An arginine on one helix of the target, the biliverdin-producing heme oxygenase of Alphaproteobacteria, met four side chains of the starting binder at once. Beside it lay a nonpolar stretch of leucine, glycine, valine and isoleucine.

Target sequence: MISEVHGRLRDATRVDHDRLEARMDILARIVTAESRRELVERFHGLHAEAEAALAPSLASLPGLDFETRRRSVQLAADLATLGGKAVPPSDAAVPAGVAEALGRMYVLEGSTLGGRVIRRTVEARGDSMVGLSFLDPYGDRVGERWRAFLAVLDAQARTPDDVEAMVRGAVAGFHHAERRLCDEPVNV

Starting minibinder, 67 residues: SKRLRRAIEALRDYVANFGYFIAIREIERAEREGDDEELESLFEFLLELFRSIVGDDDEDVKEIEEE

Predicted starting complex, target first:
């Protein structure tokens, strides 16, 4: 059963999510060693920036276990496997509070569900998951981890303003991911 | 198959649909190739993913399993 908070977040971000998935084209971008490394560099930048910006609000939040959900260290290891270098994160805007931060985290945690589908697809095609371990950090526990995250959202959605802040955070999170994963670097 | 598409649509309706278009393309590929083993394997994977997210007692899970 979907919670009211989860339904609000899903519905409010569906357009942004669909645009991100269409632009990201992840299966095409992992075909060559060079394109795979470039994509993983972008994922590292996204997670390192987002996680640094979220830590002040989320590092000690009960029930979230924020440190176990961070992927930037795993991404740095994946990148090293691919012959790339982790770049220090750029400054990113810190969310106004816990609710907005959780909205941004919703985007990052939601991607672990899609990561299961991507991994299955890569392996079914006979392709390698080398350098892509970050996509599926939870394995068979992904459902459990997702449900625990949703319970944190429910616990922190104490007022309508909290839910609206979560929606703002999730929209900003999808926009951040789109910029980092899909926008051209400099000099278009 | 009909059950497979119901599992995908249930996933899409429930979560941010990060892998939806990928799943659709894999179904279409397996159908073009007549790969019934892959279609069944896809169905089992997607249903198990959905079950892990919503729980074994979810009504949509039960309906999809019962055909």
């Amino acid at each position: 059963m979907i919670s009211e908070v989860h339904g609000r977040l899903r519905d409010a971000t569906r357009v942004d999510h669909d645009r991100l998935e269409a632009r990201m084209d992840i299966l095409a971008r992992i075909v060559t060693a060079e394109s795979r490394r470039e994509l993983v560099e972008r994922f590292h930048g996204l997670h390192a920036e987002a996680e640094a910006a979220l830590a002040p609000s989320l590092a000690s939040l009960p029930g979230l276990d924020f440190e176990t959900r961070r992927r930037s260290v795993q991404l740095a290891a994946d990148l090293a496997t691919l012959g790339g270098k982790a770049v220090p994160p750029s400054d990113a805007a810190v969310p106004a509070g816990v609710a907005e931060a959780l909205g941004r985290m919703y985007v990052l945690e939601g991607s672990t569900l899609g990561g299961r589908v991507i991994r299955r697809t890569v392996e079914a095609r006979g392709d390698s998951m080398v350098g892509l371990s970050f996509l599926d950090p939870y394995g068979d526990r992904v459902g459990e981890r997702w449900r625990a995250f949703l319970a944190v959202l429910d616990a922190q959605a104490r007022t309508p303003d909290d839910v609206e802040a979560m929606v703002r955070g999730a929209v900003a999170g999808f926009h951040h991911a789109e910029r980092r994963l899909c926008d051209e670097p400099v000099n278009v | 198959s009909k059950r497979l598409r119901r599992a995908i649509e249930a996933l899409r309706d429930y979560v941010a649909n990060f892998g939806y278009f990928i799943a659709i393309r894999e179904i279409e590929r397996a159908e073009r190739e007549g790969d019934d083993e892959e279609l069944e394997s896809l169905f089992e994977f997607l249903l198990e993913l959905f079950r892990s997210i919503v729980g074994d007692d979810d009504e949509d899970v039960k309906e999809i399993e019962e055909e």

The binder's third helix lay against this arginine, Arg120, its second reached target Glu21, Leu27 and Thr121, and its first approached the target's N-terminus. Nothing was measured in a laboratory: all structures were predicted, and each effect was judged from the computed interface. Every substitution was made in the best binder so far, called the reference.

## Design 1: Phe18Tyr

Binder Phe18, which only grazed target His17 and Gly114, became tyrosine. The design ranked better and became the reference. Tyr18 rested against target His17, Leu20, Met24 and Ser111, suggesting that a ring with a polar tip suited this partly polar surface.

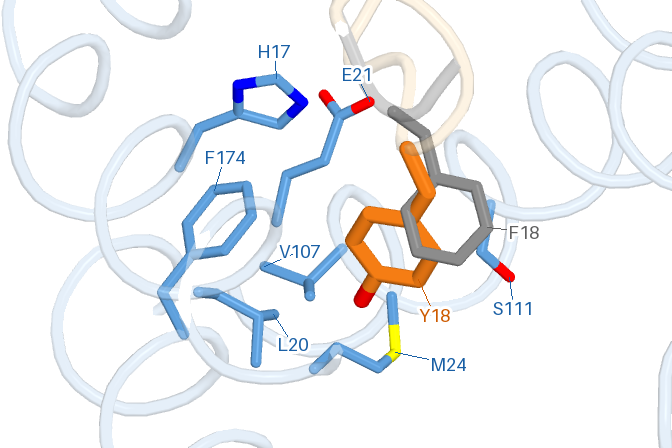
Phe18Tyr near target His17, Leu20, Met24 and Ser111, with the old side chain gray, the new orange and target residues blue. In every panel, a dashed line is a polar contact in that particular model; the text counts only contacts that most of the models share.

## Design 2: Arg29Trp + Leu42Gln

Binder Arg29 sat near the like charge of target Arg125, while Leu42 leaned on target Arg120. Replacing both was computed to be strongly unfavorable. Trp29 found no lasting partner, and Gln42 still touched Arg120. An exposed tryptophan or the loss of a nonpolar leucine could have been responsible; the effects were not separated.

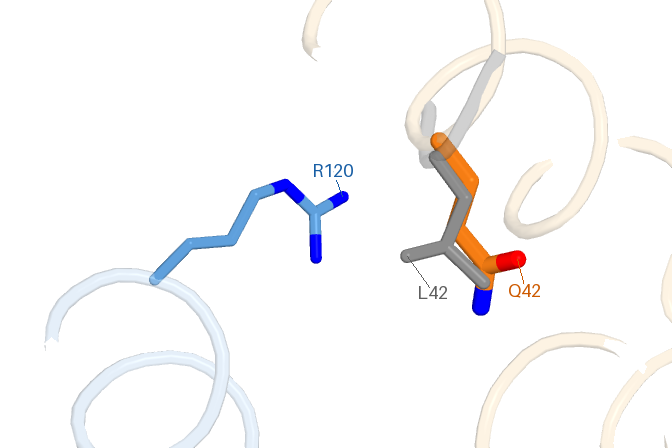
Leu42Gln beside target Arg120.

## Design 3: Leu49Phe

Phenylalanine replaced Leu49, which lay against target Arg116 from the binder's third helix. This was expected to hurt, and leucine stayed. The ring reached target Leu113, Val117 and Val142 as well as Arg116, so lost contact did not explain the result; crowding might.

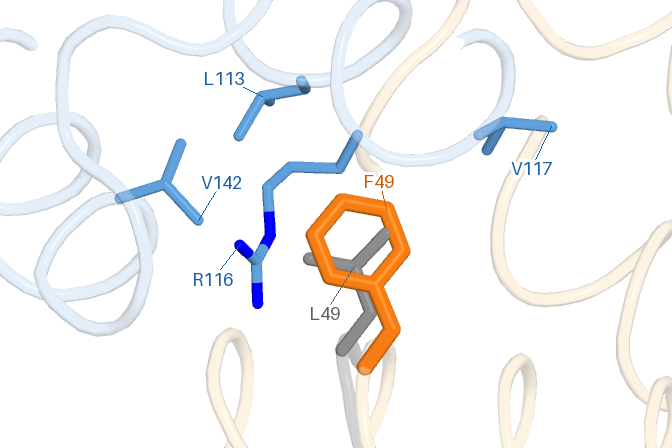
Leu49Phe among target Leu113, Arg116, Val117 and Val142.

## Design 4: Tyr14Glu

In the first helix, Tyr14 touched target Met1 and Ile2 and made backbone hydrogen bonds to His6 and Trp146. The glutamate variant was predicted to bind more weakly. Only the His6 bond survived, probably because a shorter, charged side chain could not replace the ring's surface.

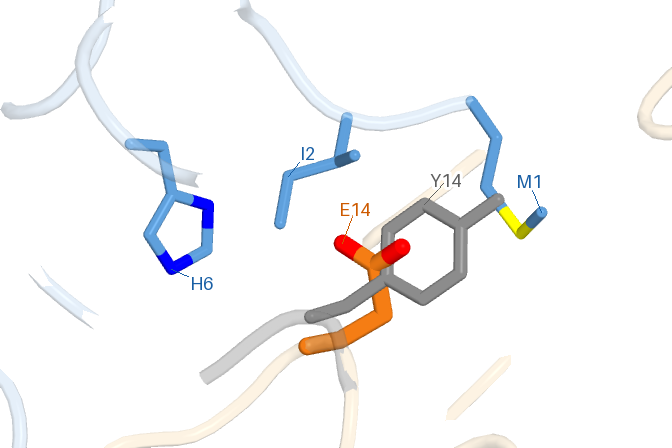
Tyr14Glu with target Met1, Ile2 and His6.

## Design 5: Ala23Asp + Phe45Ile

Binder Ala23 brushed target Val117, and Phe45 covered target Arg116, Val117 and Arg120. The double substitution ranked far worse. The binder shifted, Ile45 missed Arg116, and binder Asp13 lost its bonds to target Arg10 and Arg14. Both removing the ring and placing Asp23 near the target's acidic Glu21 were plausible causes.

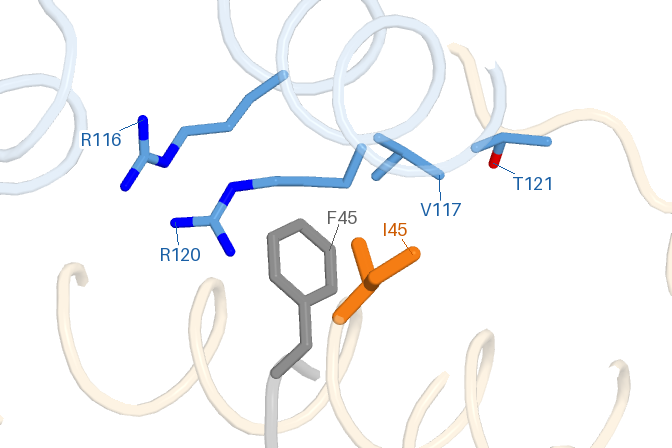
Phe45Ile with target Arg116, Val117, Arg120 and Thr121.

## Design 6: Ala16Gly

Ala16, in the loop between the binder's first two helices, contacted target Tyr106. With glycine there, the design was predicted to bind more tightly and was carried forward. Gly16 scarcely met target Glu21, but the binder moved: its Asp13, Tyr14 and Val15 gained packing against target Arg10, His6 and Val117, respectively, while its Arg12 lost a salt bridge to target Asp18. Glycine's backbone freedom may have allowed this reseating.

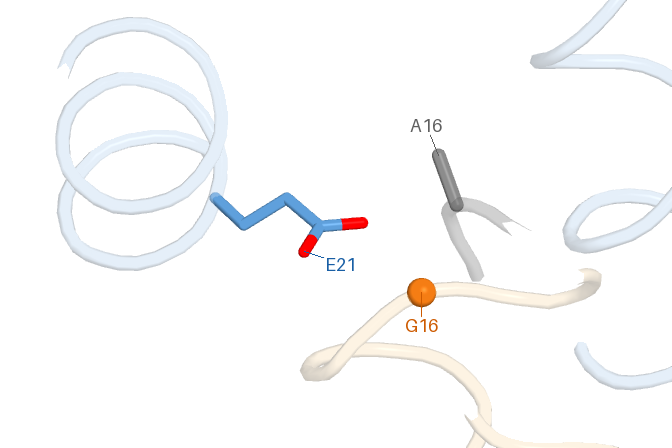
Ala16Gly near target Glu21, with the old binder laid onto the new pose.

## Design 7: Gly19Ile + Glu67Ser

Gly19, in the second helix, hardly reached target Val117, and the binder's terminal Glu67 had no stable partner. Together the substitutions were computed to be favorable, and both entered the reference. Ile19 lay across target Gly114, Val117 and Ile118, and binder Tyr18 gained a hydrogen bond to target Asp25. Since Ser67 remained unengaged, covering the nonpolar stretch was the likelier explanation, although this pair could not establish it.

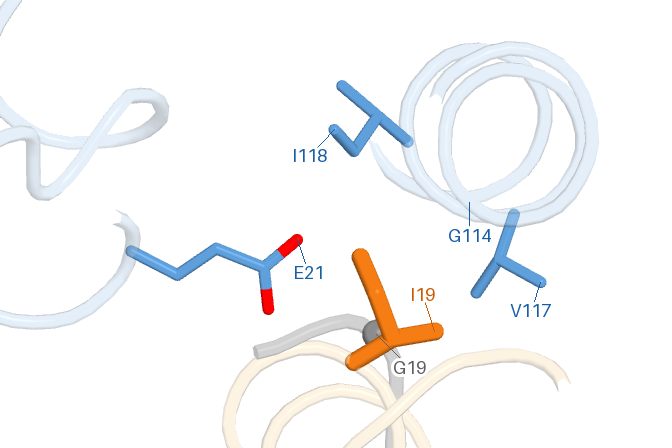
Gly19Ile with target Glu21, Gly114, Val117 and Ile118.

## Design 8: Phe45Tyr

A hydroxyl was added to binder Phe45, the ring over target Arg116, Val117 and Arg120. The ranking was essentially unchanged, so phenylalanine remained. Tyr45 hydrogen-bonded to target Arg119 and the Arg116 backbone but left Val117, perhaps an even trade of nonpolar for polar contact.

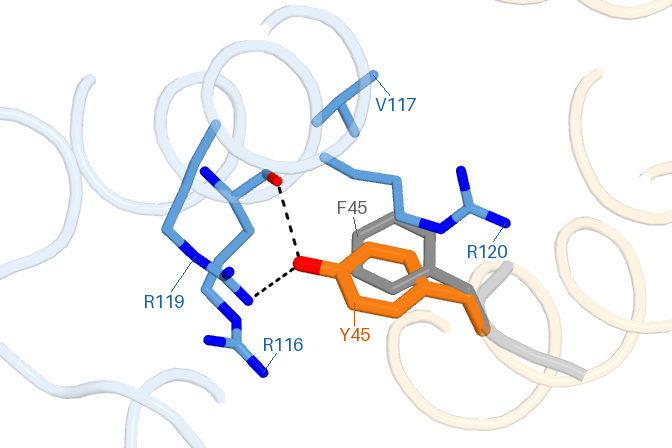
Phe45Tyr with target Arg116, Val117, Arg119 and Arg120.

## Design 9: Ile19Lys

Lysine replaced binder Ile19 over target Gly114, Val117 and Ile118. By the model, this design was less likely to bind. Lys19 kept those contacts and added a salt bridge to target Glu21, which apparently did not repay the cost of holding a charge against nonpolar surface.

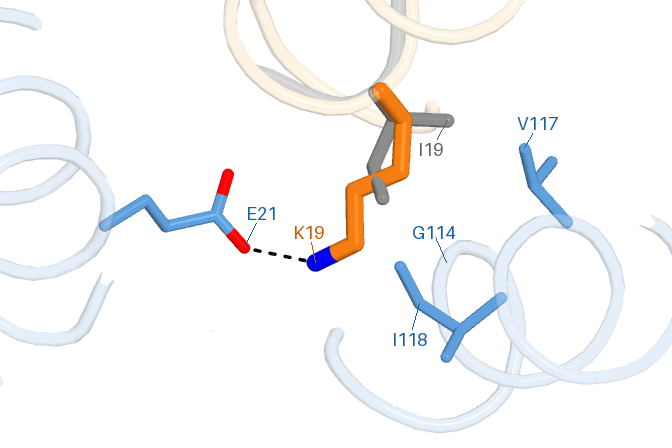
Ile19Lys with target Glu21, Gly114, Val117 and Ile118.

## Design 10: Ser41Asp

Ser41, in the third helix, hydrogen-bonded to target Arg120. Aspartate was computed to be neutral and was not adopted. It made only marginal contact with the arginine, so either the bond mattered little or charge attraction compensated.

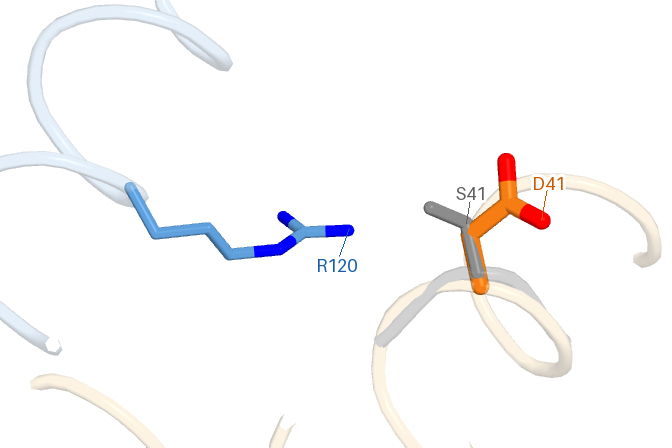
Ser41Asp beside target Arg120.

## Design 11: Leu42Phe

Binder Leu42, another neighbor of target Arg120, became phenylalanine. The design ranked level with the reference, which stood. Phe42 lay against the same arginine, and the larger side chain seemed to offer no advantage.

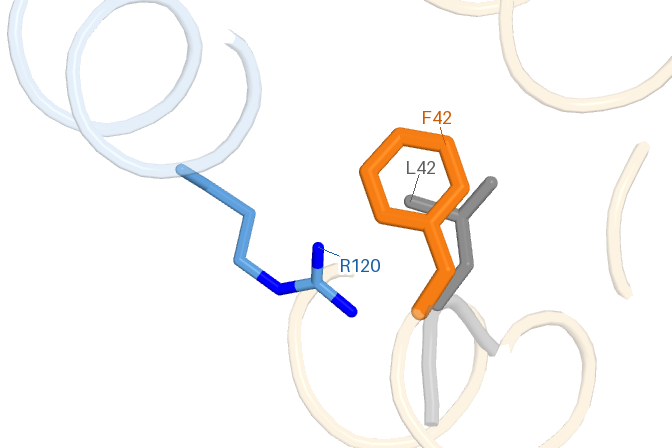
Leu42Phe beside target Arg120.

## Design 12: Asn17Lys

At the start of the second helix, Asn17 touched and hydrogen-bonded to target Asp18. Lysine was expected neither to help nor to hurt, and was not kept. It held Asp18 through packing and a backbone hydrogen bond but formed no salt bridge, which may explain why its charge added nothing.

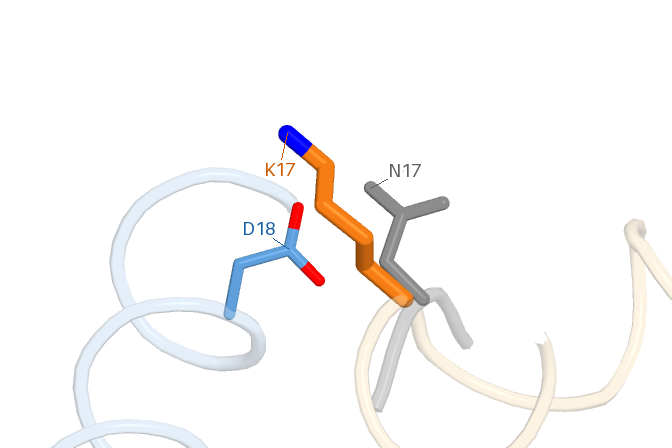
Asn17Lys beside target Asp18.

## Design 13: Ile22Tyr + Phe45Met

Binder Ile22 contacted target Leu27 and Thr121, while Phe45 spanned target Arg116, Val117 and Arg120. Changing both gave much weaker predicted binding. Tyr22 lost Thr121, Met45 lost Arg116, and binder Glu26 parted from target Thr121 and Arg125. A bulky ring at 22, a missing ring at 45, or both may have loosened the hold on this target helix.

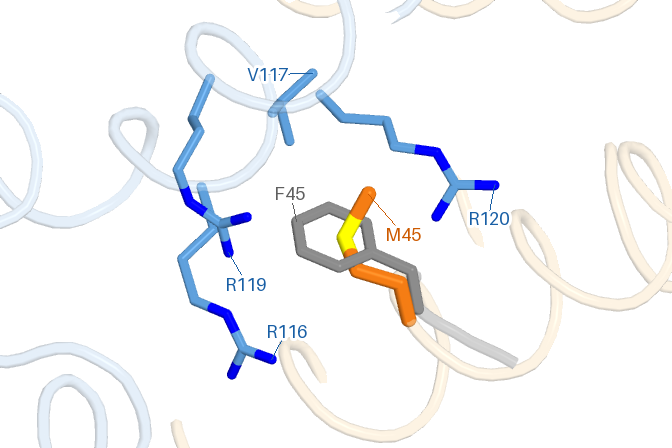
Phe45Met with target Arg116, Val117, Arg119 and Arg120.

## Design 14: Val54Tyr

Val54, late in the third helix, just reached target Met1. Tyrosine ranked worse. It lay against Met1 and hydrogen-bonded to its backbone, but binder Asp13, Val15 and Leu49 lost packing against target Arg10, Leu113 and Arg116, respectively. Accommodating the ring probably disturbed more useful contacts.

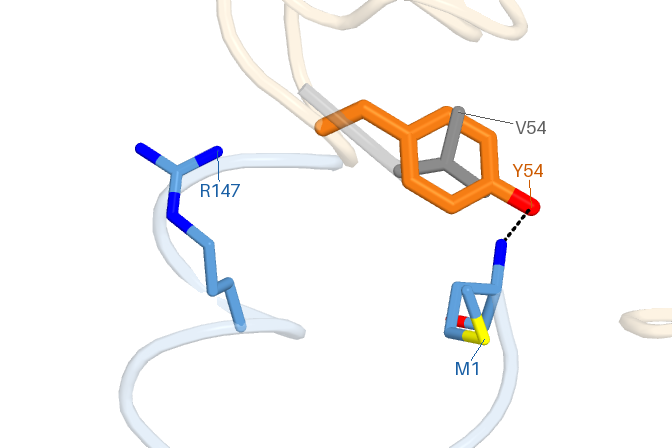
Val54Tyr with target Met1 and Arg147.

## Design 15: Leu42Ile

Binder Leu42, against target Arg120, was exchanged for its isomer. Predicted binding stayed about the same, and leucine was retained. Ile42 only skimmed the arginine, implying that close packing here contributed little.

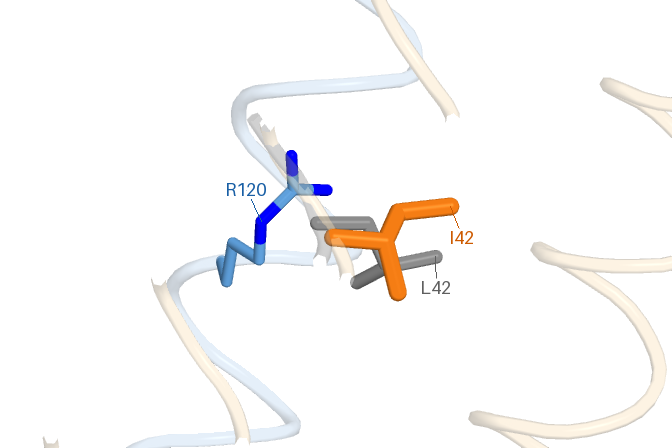
Leu42Ile beside target Arg120.

## Design 16: Leu49Tyr + Ile53Phe

Binder Leu49 and Ile53 rested on target Arg116 and Leu113, respectively. Making both aromatic was computed to be unfavorable. Both rings reached target Val142, and Tyr49 hydrogen-bonded to the Leu113 backbone, but binder Val15 lost Leu113. Crowding would fit both this result and Leu49Phe, although the share due to Phe53 was unknown.

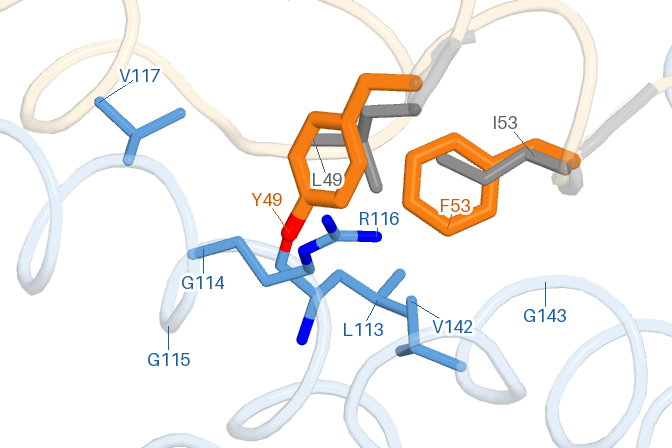
Leu49Tyr + Ile53Phe with target Leu113, Arg116, Val117, Val142 and Gly143.

## Design 17: Ile22Met

Methionine replaced binder Ile22 against target Leu27 and Thr121. The model found binding about equally likely, leaving the reference unchanged. Met22 kept both partners and added target Val117 and Ile118, a gain possibly offset by the cost of ordering a flexible side chain.

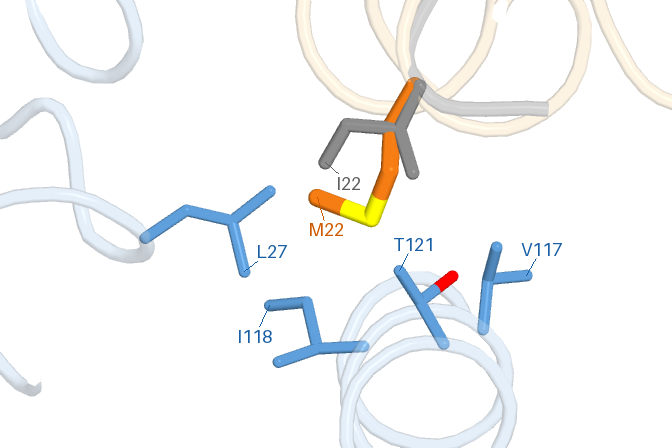
Ile22Met with target Leu27, Val117, Ile118 and Thr121.

## Design 18: Glu38His + Ser52Tyr

Binder Glu38 formed a salt bridge with target Arg120, and Ser52 a backbone hydrogen bond to target Arg147. The pair of substitutions was expected to hurt. His38 barely reached Arg120, whereas Tyr52 kept its bond and added target Val142 and Gly143. Binder Asp13 also lost its salt bridge to target Arg10. Weaker charge pairing or added bulk could have been responsible, although binder Glu26 gained a bridge to Arg120.

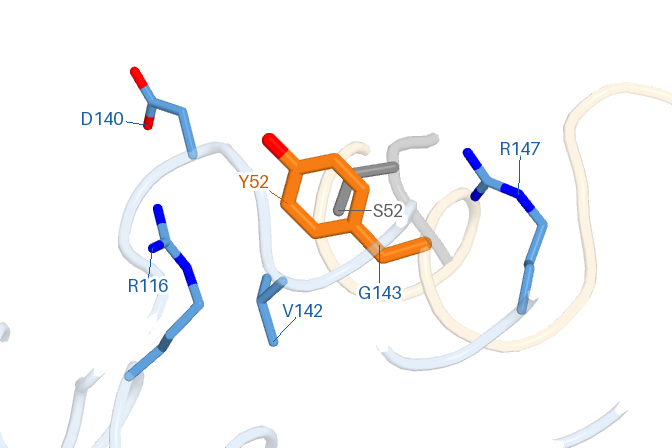
Ser52Tyr with target Val142, Gly143 and Arg147.

## The final design and the target's preferences

Design 7 was the best overall. It carried Ala16Gly + Phe18Tyr + Gly19Ile + Glu67Ser, ranked far better than the start and had a confidently predicted interface.

Final sequence: SKRLRRAIEALRDYVGNYIYFIAIREIERAEREGDDEELESLFEFLLELFRSIVGDDDEDVKEIEES

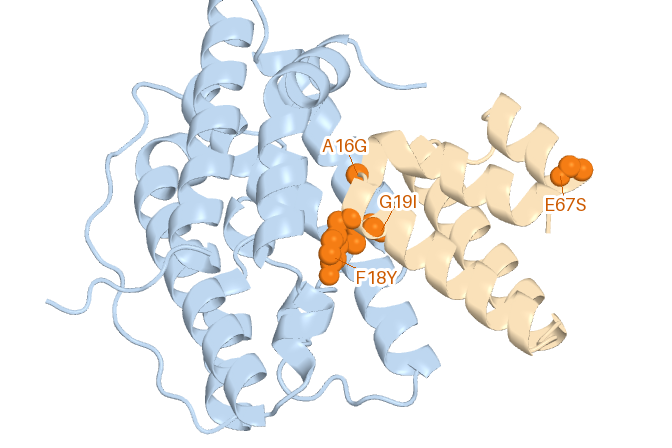
The final complex, with the target pale blue, the binder pale orange and side chains that differ from the start as orange spheres.

The predictions favored glycine in the binder's loop at 16, tyrosine at 18 to hydrogen-bond with target Asp25 and the backbone of Ile26 and Leu27, and a nonpolar residue at 19 over target Gly114, Val117 and Ile118. They preferred tyrosine to glutamate at 14, beside target His6. Binder position 22 accepted isoleucine or methionine, and 45 accepted phenylalanine or tyrosine against target Arg116 and Arg120. Both designs lacking that ring ranked far worse, though each carried a second substitution. Around Arg120, binder positions 41 and 42 tolerated the single changes tried, while the case for keeping Glu38 rested on a paired one.

The predictions argued against a positive charge at 19 and against aromatic bulk at 49 or 54. Each added contacts yet lowered the ranking, suggesting that this target rewarded side chains matched in size and polarity over those that simply touched more of it.